Researcher: The target is a YlbF family regulator from Bacteroidota: MDLNFEDLIEGLSSILKNELEEGKEDVKTYARYIIEKRKQRLEQLAELYTRGFITKEELESELADEEKVIEAHLLSMQVMAKASIQQAANASIQFITDYLLKLL

The starting binder is a nanobody: QVQLVESGGGLVQAGASLRLSCAASGSIFSSNILGIGWYRQAPGKQRELVAAIIISSGRLNYADSVKGRFTISRDRAKNMVYLQMNSLKPEDTAVYYCNFLENEDSEFYYSWGQGTQVTVSS

The predicted pose of the binder on its target:
Amino acid sequence: MDLNFEDLIEGLSSILKNELEEGKEDVKTYARYIIEKRKQRLEQLAELYTRGFITKEELESELADEEKVIEAHLLSMQVMAKASIQQAANASIQFITDYLLKLL
Amino acid sequence: QVQLVESGGGLVQAGASLRLSCAASGSIFSSNILGIGWYRQAPGKQRELVAAIIISSGRLNYADSVKGRFTISRDRAKNMVYLQMNSLKPEDTAVYYCNFLENEDSEFYYSWGQGTQVTVSS
């Protein structure tokens, strides 16, 4: 299954603009980095779900586990968070989960 | 792409046990494997998932109709995937298929065997 990664990047940029004390172009760069680093895993989870290997609940649980990975990416990029890096990672995963569940 | 061959089917009486085997042309522990499953298809019914191994988590998934009776497993030494079927019922009568979901070089491969018939008489 081919996900529209440009749509994901644009949507995540919008989320991160609300969560980070960073300029619009920097936020888009961060969103692209995260999506490009996670795209293989997101495609794998989508394929497992569409093929019936995992349930919707299991897909949601696997995506929730990705929150710590996104948190690590944000920390490694030394971004300035409005509230916290954990909140930014949580908002990011909520967006990705909603996107995938609508698409799938 | 892995090639799969199922075996171990047959005719048994209700209450009996049977173990299905799936031989693979490559390692069943290859890092390309995302999921390993057993499906079944009864006459006039749609193919349904019976059991699966989710490789990334190690989680085992079972259809409600077989929980507690069927067990999926892998044997590294023999390079075999198994479906142990206990307390068989006439409703378990179907052709059973082993299948693999693989991801290699950004492509997904969804491989099936030829199937093995299981018939459970009352």

How does it sit on the target?

Modeller: No experimental data stand behind these structures or binding outcomes; all are predictions. Numbering runs sequentially along each chain, not by an antibody scheme.

The nanobody covers a helical surface and an adjoining loop. In its CDR3, Asn103 hydrogen-bonds to target Gln40 and Gln44, while Leu101, Phe108 and Tyr110 together cover target Glu43, Gln44, Glu47, Leu48, Arg51 and Phe53. In CDR1, Leu34 rests on target Gln44 and Leu48.

In CDR2, Ile54 meets the target's Phe53 and Ile54, Ser56 hydrogen-bonds to target Arg41, and Arg59 forms a salt bridge with target Glu58. Binder Asn61 hydrogen-bonds to that glutamate and the backbone of target Phe53, and framework Tyr39 to the backbone of target Arg51.

Researcher: Binder Gly35 grazes target Leu48 and Phe53, and binder Ser57 grazes target Glu62. Is it true that G35A+S57Q would impair recognition?

Modeller: No, predicted recognition stays about the same, so the start remains the working design. Ala35 rests on Phe53, and Gln57 lies against Glu62 and hydrogen-bonds to it. However, binder Leu34 loses target Leu48, and binder Ser56 loses its bond to target Arg41. The gains and losses may cancel.

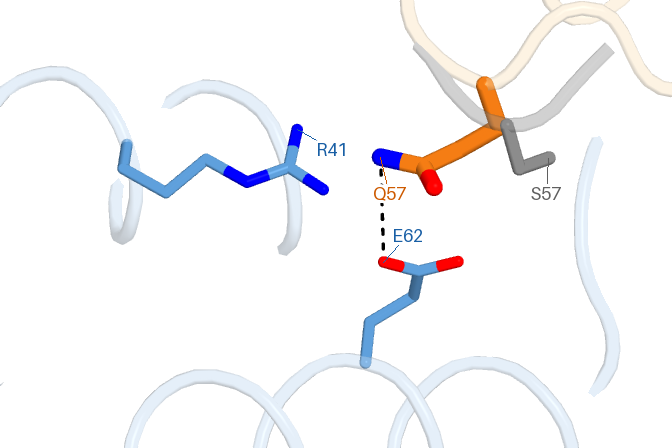
S57Q beside target Arg41 and Glu62, with the old side chain gray, the new one orange and target residues blue. Here and below, any dashes link polar atoms that lie close in one sampled model; the description keeps to bonds found in a majority of the models.

Researcher: Binder Asn103 bonds to target Gln40 and Gln44, and binder Tyr110 lies against target Arg51 and Phe53. Is the binder worse after N103Y+Y110D?

Modeller: No, it is predicted to bind better, and this becomes the working design. Tyr103 lies across both glutamines and hydrogen-bonds to target Glu43, while Asp110 forms a salt bridge with Arg51. Binder Tyr39 trades its backbone bond for contact with Phe53, and binder Leu49 settles against target Gly52 and Phe53. The same Leu34 and Ser56 contacts disappear as in the previous step. The ring's reach and the new charge pair could each help, but their effects cannot be separated.

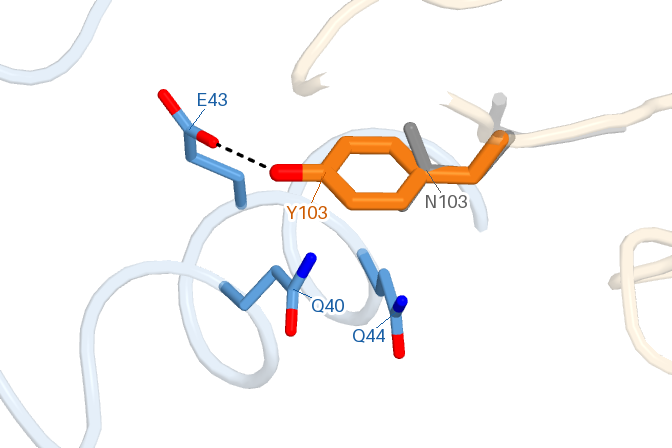
N103Y with target Gln40, Glu43 and Gln44.

Researcher: Binder Ser57 brushes target Glu62, and binder Leu101 now rests on target Arg51. If I introduce S57H+L101E, does binding go down?

Modeller: Yes, predicted binding drops sharply, and no reliable pose emerges. Glutamate might seem suited to arginine, but partly burying a charge near binder Asp110 could be costly. His57 may also contribute.

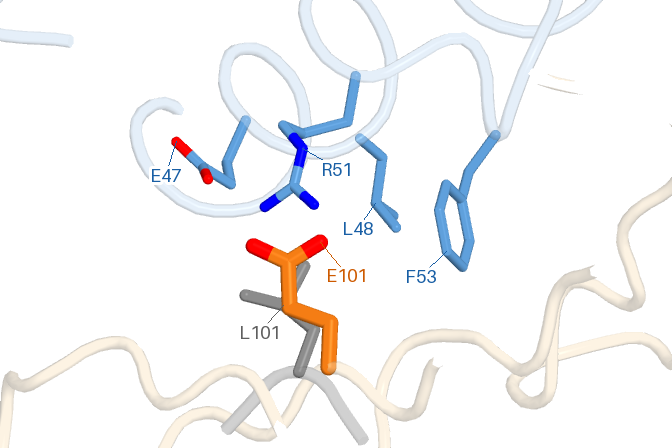
L101E with target Glu47, Leu48, Arg51 and Phe53.

Researcher: Binder Arg59 pairs with target Glu58, and binder Phe108 covers target Glu43, Gln44 and Glu47. What does R59Y+F108Y do to binding?

Modeller: Predicted binding becomes much weaker, with the nanobody's placement uncertain. Tyr59 cannot keep the salt bridge, and the added hydroxyl on Tyr108 may fit poorly against the helix.

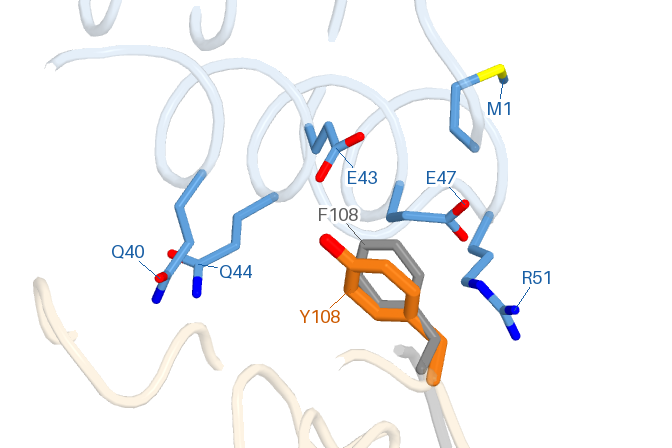
F108Y with target Met1, Gln40, Glu43, Gln44, Glu47 and Arg51.

Researcher: Binder Gly37 just reaches target Phe53, while binder Tyr103 engages target Gln40, Glu43 and Gln44. Would you expect G37K+Y103W to loosen the hold?

Modeller: Yes, the modelled hold loosens greatly, leaving no trustworthy arrangement. Lysine may crowd a space where glycine needs no room for a side chain, and tryptophan is bulkier than tyrosine and lacks its hydroxyl.

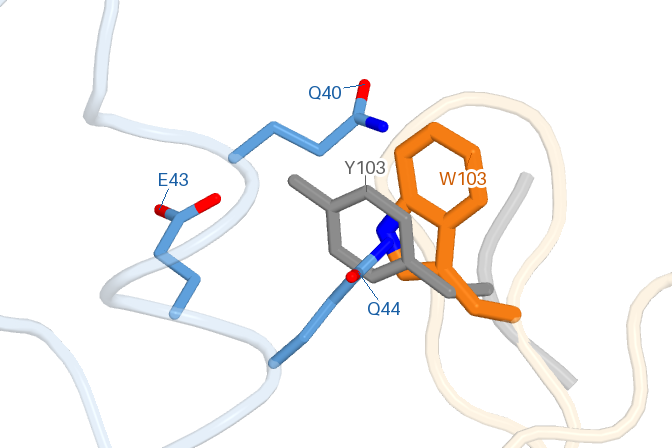
Y103W with target Gln40, Glu43 and Gln44.

Researcher: Take the same binder residues, with the same contacts. G37E+Y103R would impair recognition: true?

Modeller: True, predicted recognition is severely impaired, and the complex is unresolved. Arg103 could in principle pair with target Glu43, but Glu37 may force a charge against target Phe53. Either charge at binder position 37 accompanies a large loss, though neither is tested alone.

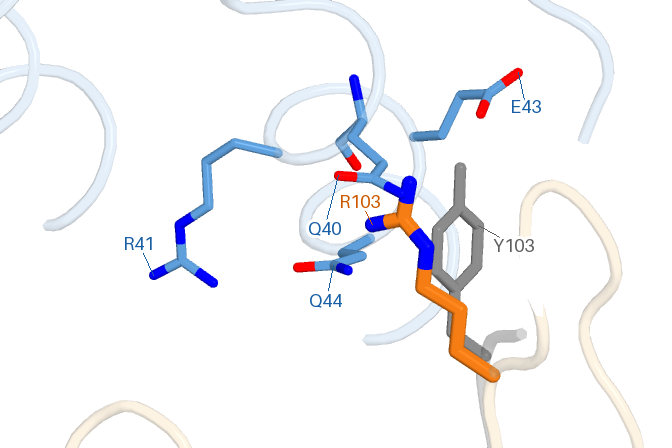
Y103R laid onto the earlier design's pose, with target Gln40, Arg41, Glu43 and Gln44.

Researcher: Binder Ile54 sits against target Phe53 and Ile54, and binder Tyr103 bonds to target Glu43. Does I54M+Y103H bind worse than the working design?

Modeller: Yes, far worse in the prediction, with no dependable contacts to inspect. Flexible methionine may fit the hydrophobic loop less snugly, and histidine may be too short to reach Glu43.

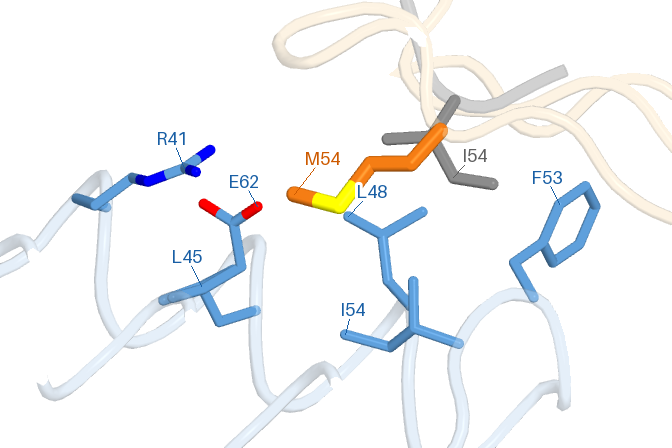
I54M with target Arg41, Leu45, Leu48, Phe53, Ile54 and Glu62.

Researcher: Binder Ser56 now only skims target Arg41, while binder Asn61 bonds to target Glu58 and the Phe53 backbone. If I introduce S56G+N61D, does binding fall?

Modeller: Yes, computed binding falls steeply, and the pose is uncertain. Aspartate lacks asparagine's side-chain hydrogen-bond donor and would probably repel Glu58. Glycine may also make CDR2 floppier.

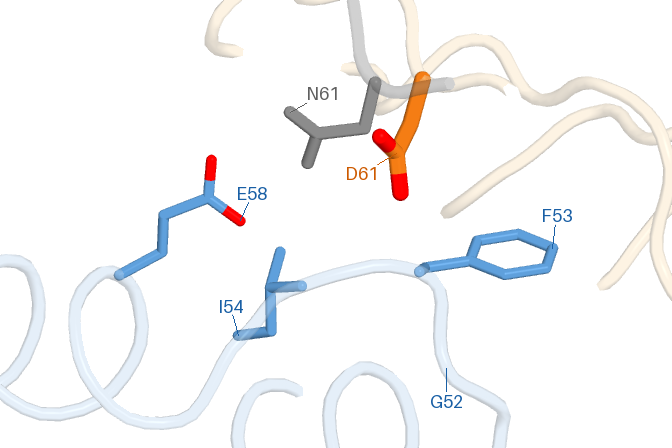
N61D with target Gly52, Phe53, Ile54 and Glu58.

Researcher: Binder Leu101 touches target Arg51, and binder Tyr103 spans target Gln40, Glu43 and Gln44. What consequence does L101V+Y103Q have?

Modeller: Binding is predicted to weaken. Val101 touches both Arg51 and target Phe53, but Gln103 offers only a hydrogen bond to Gln44. Losing the ring's packing and the Glu43 bond is a plausible cause, although valine may share responsibility.

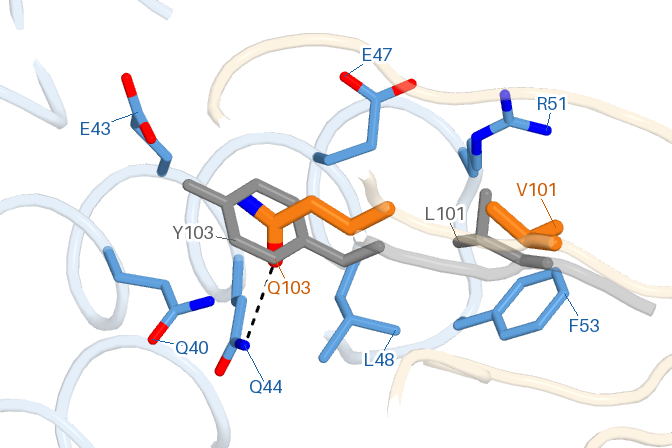
L101V+Y103Q with target Gln40, Glu43, Gln44, Glu47, Leu48, Arg51 and Phe53.

Researcher: Binder Ala52 nestles against target Phe53, and binder Asp110 pairs with target Arg51. Would A52M+D110Y loosen the hold?

Modeller: Yes, the predicted hold is far looser, with no convincing pose. Restoring Tyr110 removes the salt bridge, but the starting design docks with that tyrosine, so crowding of Phe53 by Met52 may matter too.

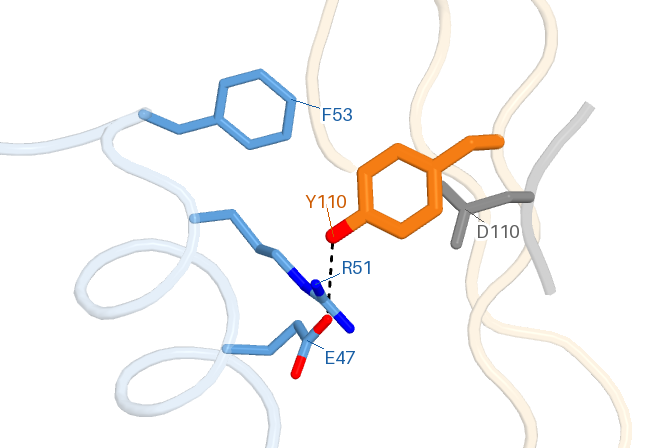
D110Y with target Glu47, Arg51 and Phe53.

Researcher: Binder Ser57 lightly contacts target Glu62, and binder Tyr103 lies on target Gln40 and Gln44 while bonding to Glu43. Is it true that S57R+Y103F would impair recognition?

Modeller: True, modelled recognition is impaired. Arg57 gains salt bridges to target Glu62 and Asp65, and Phe103 stays on the glutamines but loses the Glu43 bond. This suggests that the tyrosine hydroxyl matters, and that the new charge pairs do not make up for it.

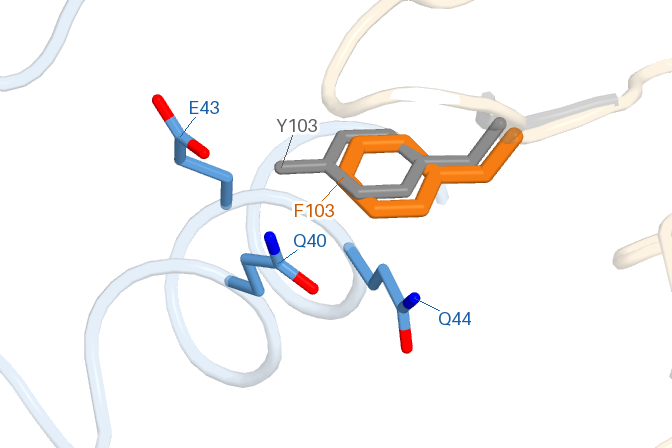
Y103F with target Gln40, Glu43 and Gln44.

Researcher: Binder Ile36 hardly reaches target Phe53, and binder Tyr103 has those same helix contacts. Is the binder worse after I36M+Y103I?

Modeller: Yes, it is predicted to bind much worse and cannot be placed reliably. Ile103 supplies neither a flat ring nor a hydroxyl, which may explain the loss, while Met36 could disturb the nanobody's own packing.

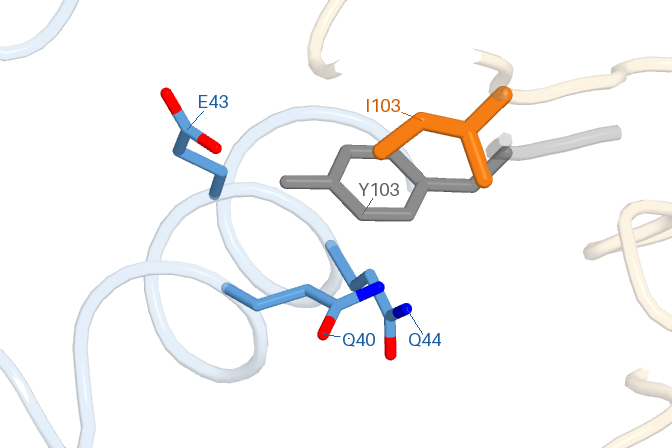
Y103I with target Gln40, Glu43 and Gln44.

Researcher: Binder Tyr103 and Phe108 together cover target Gln40, Glu43, Gln44 and Glu47. If I introduce Y103T+F108H, does binding go down?

Modeller: Yes, expected binding drops a long way, and no clear docking emerges. Both side chains shrink, probably removing much of the surface that CDR3 lays against the helix.

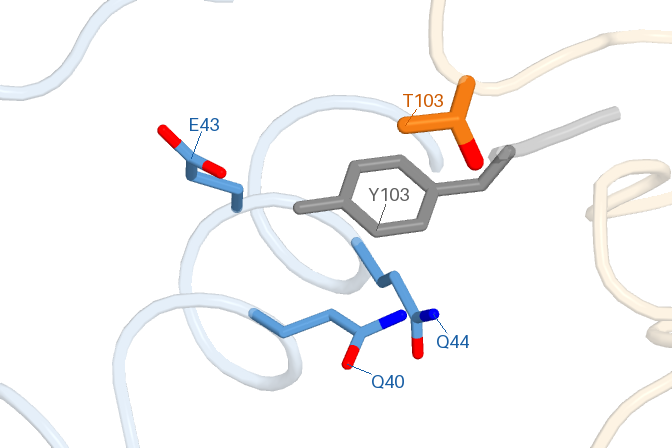
Y103T with target Gln40, Glu43 and Gln44.

Researcher: Binder Arg59 pairs with target Glu58, and binder Tyr103 bonds to target Glu43 beside Gln40 and Gln44. What follows from R59H+Y103H?

Modeller: Predicted binding becomes much weaker. His59 makes no lasting target contact, and His103 only brushes the glutamines. Binder Leu34, Leu101 and Ser106 pick up target Leu48, Glu47 and Glu43 respectively, but apparently cannot compensate. Histidine is shorter than either original residue and mostly uncharged, which fits both losses.

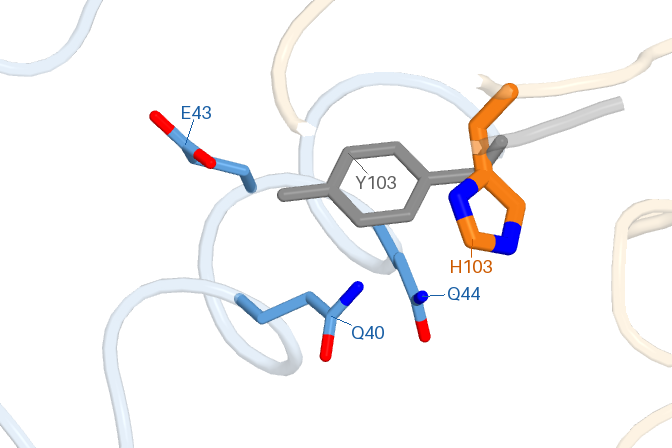
Y103H with target Gln40, Glu43 and Gln44.

Researcher: Binder Ile36 grazes target Phe53, and binder Ile54 presses against target Phe53 and Ile54. Would you expect I36Y+I54L to loosen the hold?

Modeller: Yes, the computed hold loosens greatly, without a credible pose. Leucine preserves hydrophobicity but changes the branching, so shape may matter here. Alternatively, bulky Tyr36 may distort the nanobody.

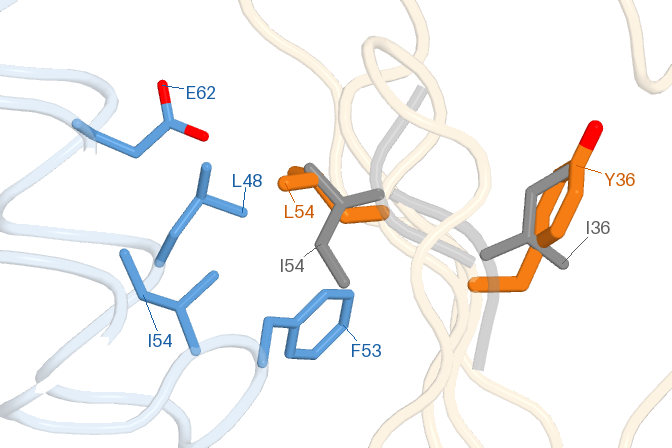
I36Y+I54L with target Leu48, Phe53, Ile54 and Glu62.

Researcher: Binder Arg59 bridges to target Glu58, and binder Phe108 rests on target Glu43, Gln44 and Glu47. R59H+F108K would impair recognition: true?

Modeller: True, predicted recognition suffers badly, and the binding geometry is unclear. Lysine looks suited to nearby glutamates, but any attraction seems insufficient when both the ring and the Arg59 salt bridge are removed.

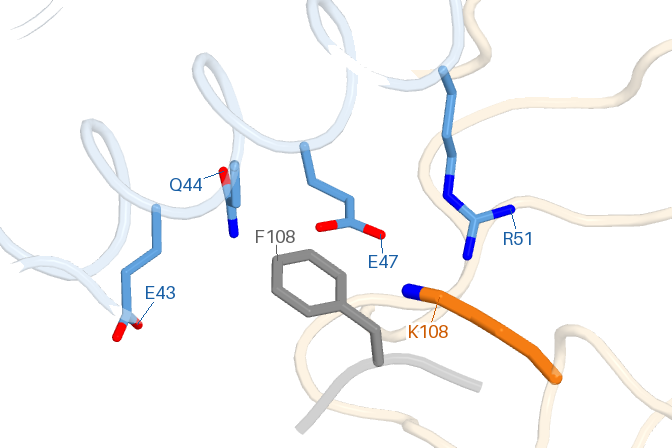
F108K laid onto the earlier design's pose, with target Glu43, Gln44, Glu47 and Arg51.

Researcher: Binder Asn61 bonds to target Glu58 and the Phe53 backbone, and binder Tyr103 to target Glu43. Does N61Y+Y103E make a worse binder?

Modeller: Yes, a far worse one by prediction, with no settled placement. Tyr61 is probably too large to reproduce asparagine's close hydrogen bonds, and Glu103 may repel Glu43.

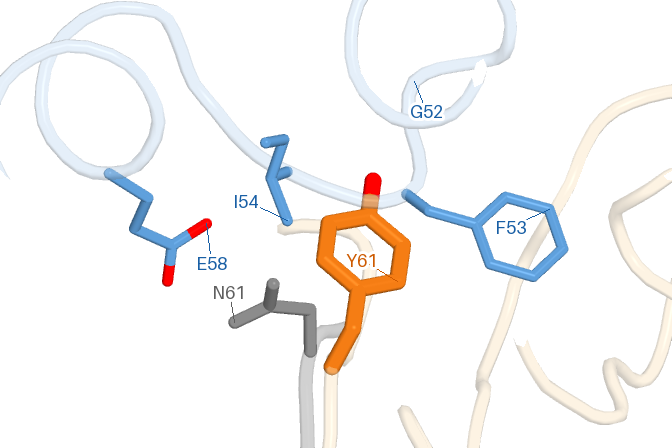
N61Y laid onto the earlier design's pose, with target Gly52, Phe53, Ile54 and Glu58.

Researcher: Binder Leu34 touches target Gln44, and binder Ile54 meets target Phe53 and Ile54. If I introduce L34R+I54V, does binding fall?

Modeller: Yes, modelled binding falls sharply, and the contacts cannot be read with confidence. Valine may leave a gap against the loop, while Arg34 may bring a long, charged side chain into a packed region.

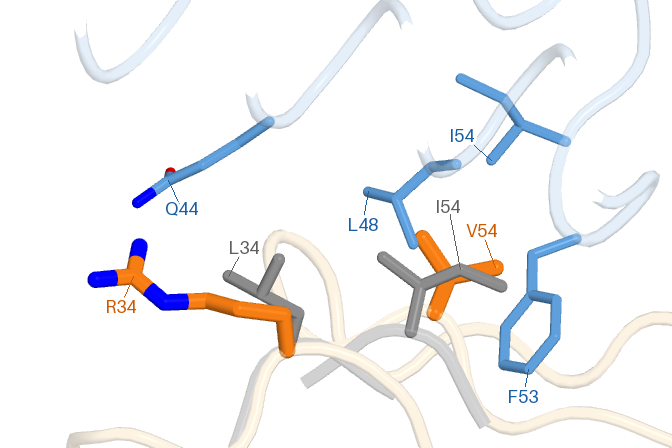
L34R+I54V laid onto the earlier design's pose, with target Gln44, Leu48, Phe53 and Ile54.

Researcher: Neither Ile55 nor Leu60 of the binder consistently touches the target. What consequence does I55S+L60T have?

Modeller: Predicted binding becomes stronger, and this becomes the working design. Ser55 and Thr60 make no consistent target contact either, so the contacts do not explain the gain. Smaller polar residues might favor a useful CDR2 shape, but that is conjecture.

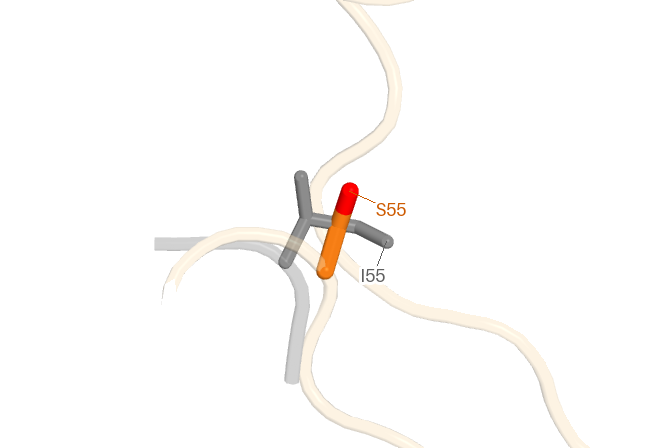
I55S, with no target residue close enough to be drawn.

Researcher: Which design is best overall?

Modeller: The one carrying I55S+L60T+N103Y+Y110D: QVQLVESGGGLVQAGASLRLSCAASGSIFSSNILGIGWYRQAPGKQRELVAAIISSSGRTNYADSVKGRFTISRDRAKNMVYLQMNSLKPEDTAVYYCNFLEYEDSEFYDSWGQGTQVTVSS

It is predicted to bind far better than the start, with moderate confidence in its interface.

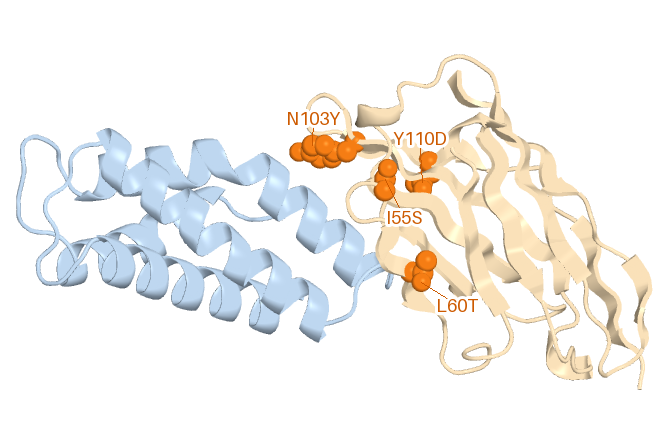
The final complex, with the target pale blue, the binder pale orange and side chains that differ from the start as orange spheres.

Researcher: What does this target want from a binder?

Modeller: The predictions favor aromatic rings against the target helix from Gln40 to Glu47: binder Phe108, and Tyr103 with its hydrogen bond to target Glu43. They favor complementary charges, with binder Asp110 facing target Arg51 and binder Arg59 facing target Glu58. Around target Phe53, they favor close hydrophobic packing from binder Tyr39, Leu49, Ala52 and Ile54, plus a compact hydrogen-bond donor in Asn61. Binder Leu34 adds packing on target Gln44, and small polar residues at binder positions 55 and 60 are favored as a pair.

They argue against replacing Tyr103 or Phe108, removing the salt bridges, reshaping binder Ile54, adding bulk at binder positions 36, 37 or 52, or placing charge at 34, 37, 61 or 101. Every step pairs substitutions, so each preference at a single position remains an inference.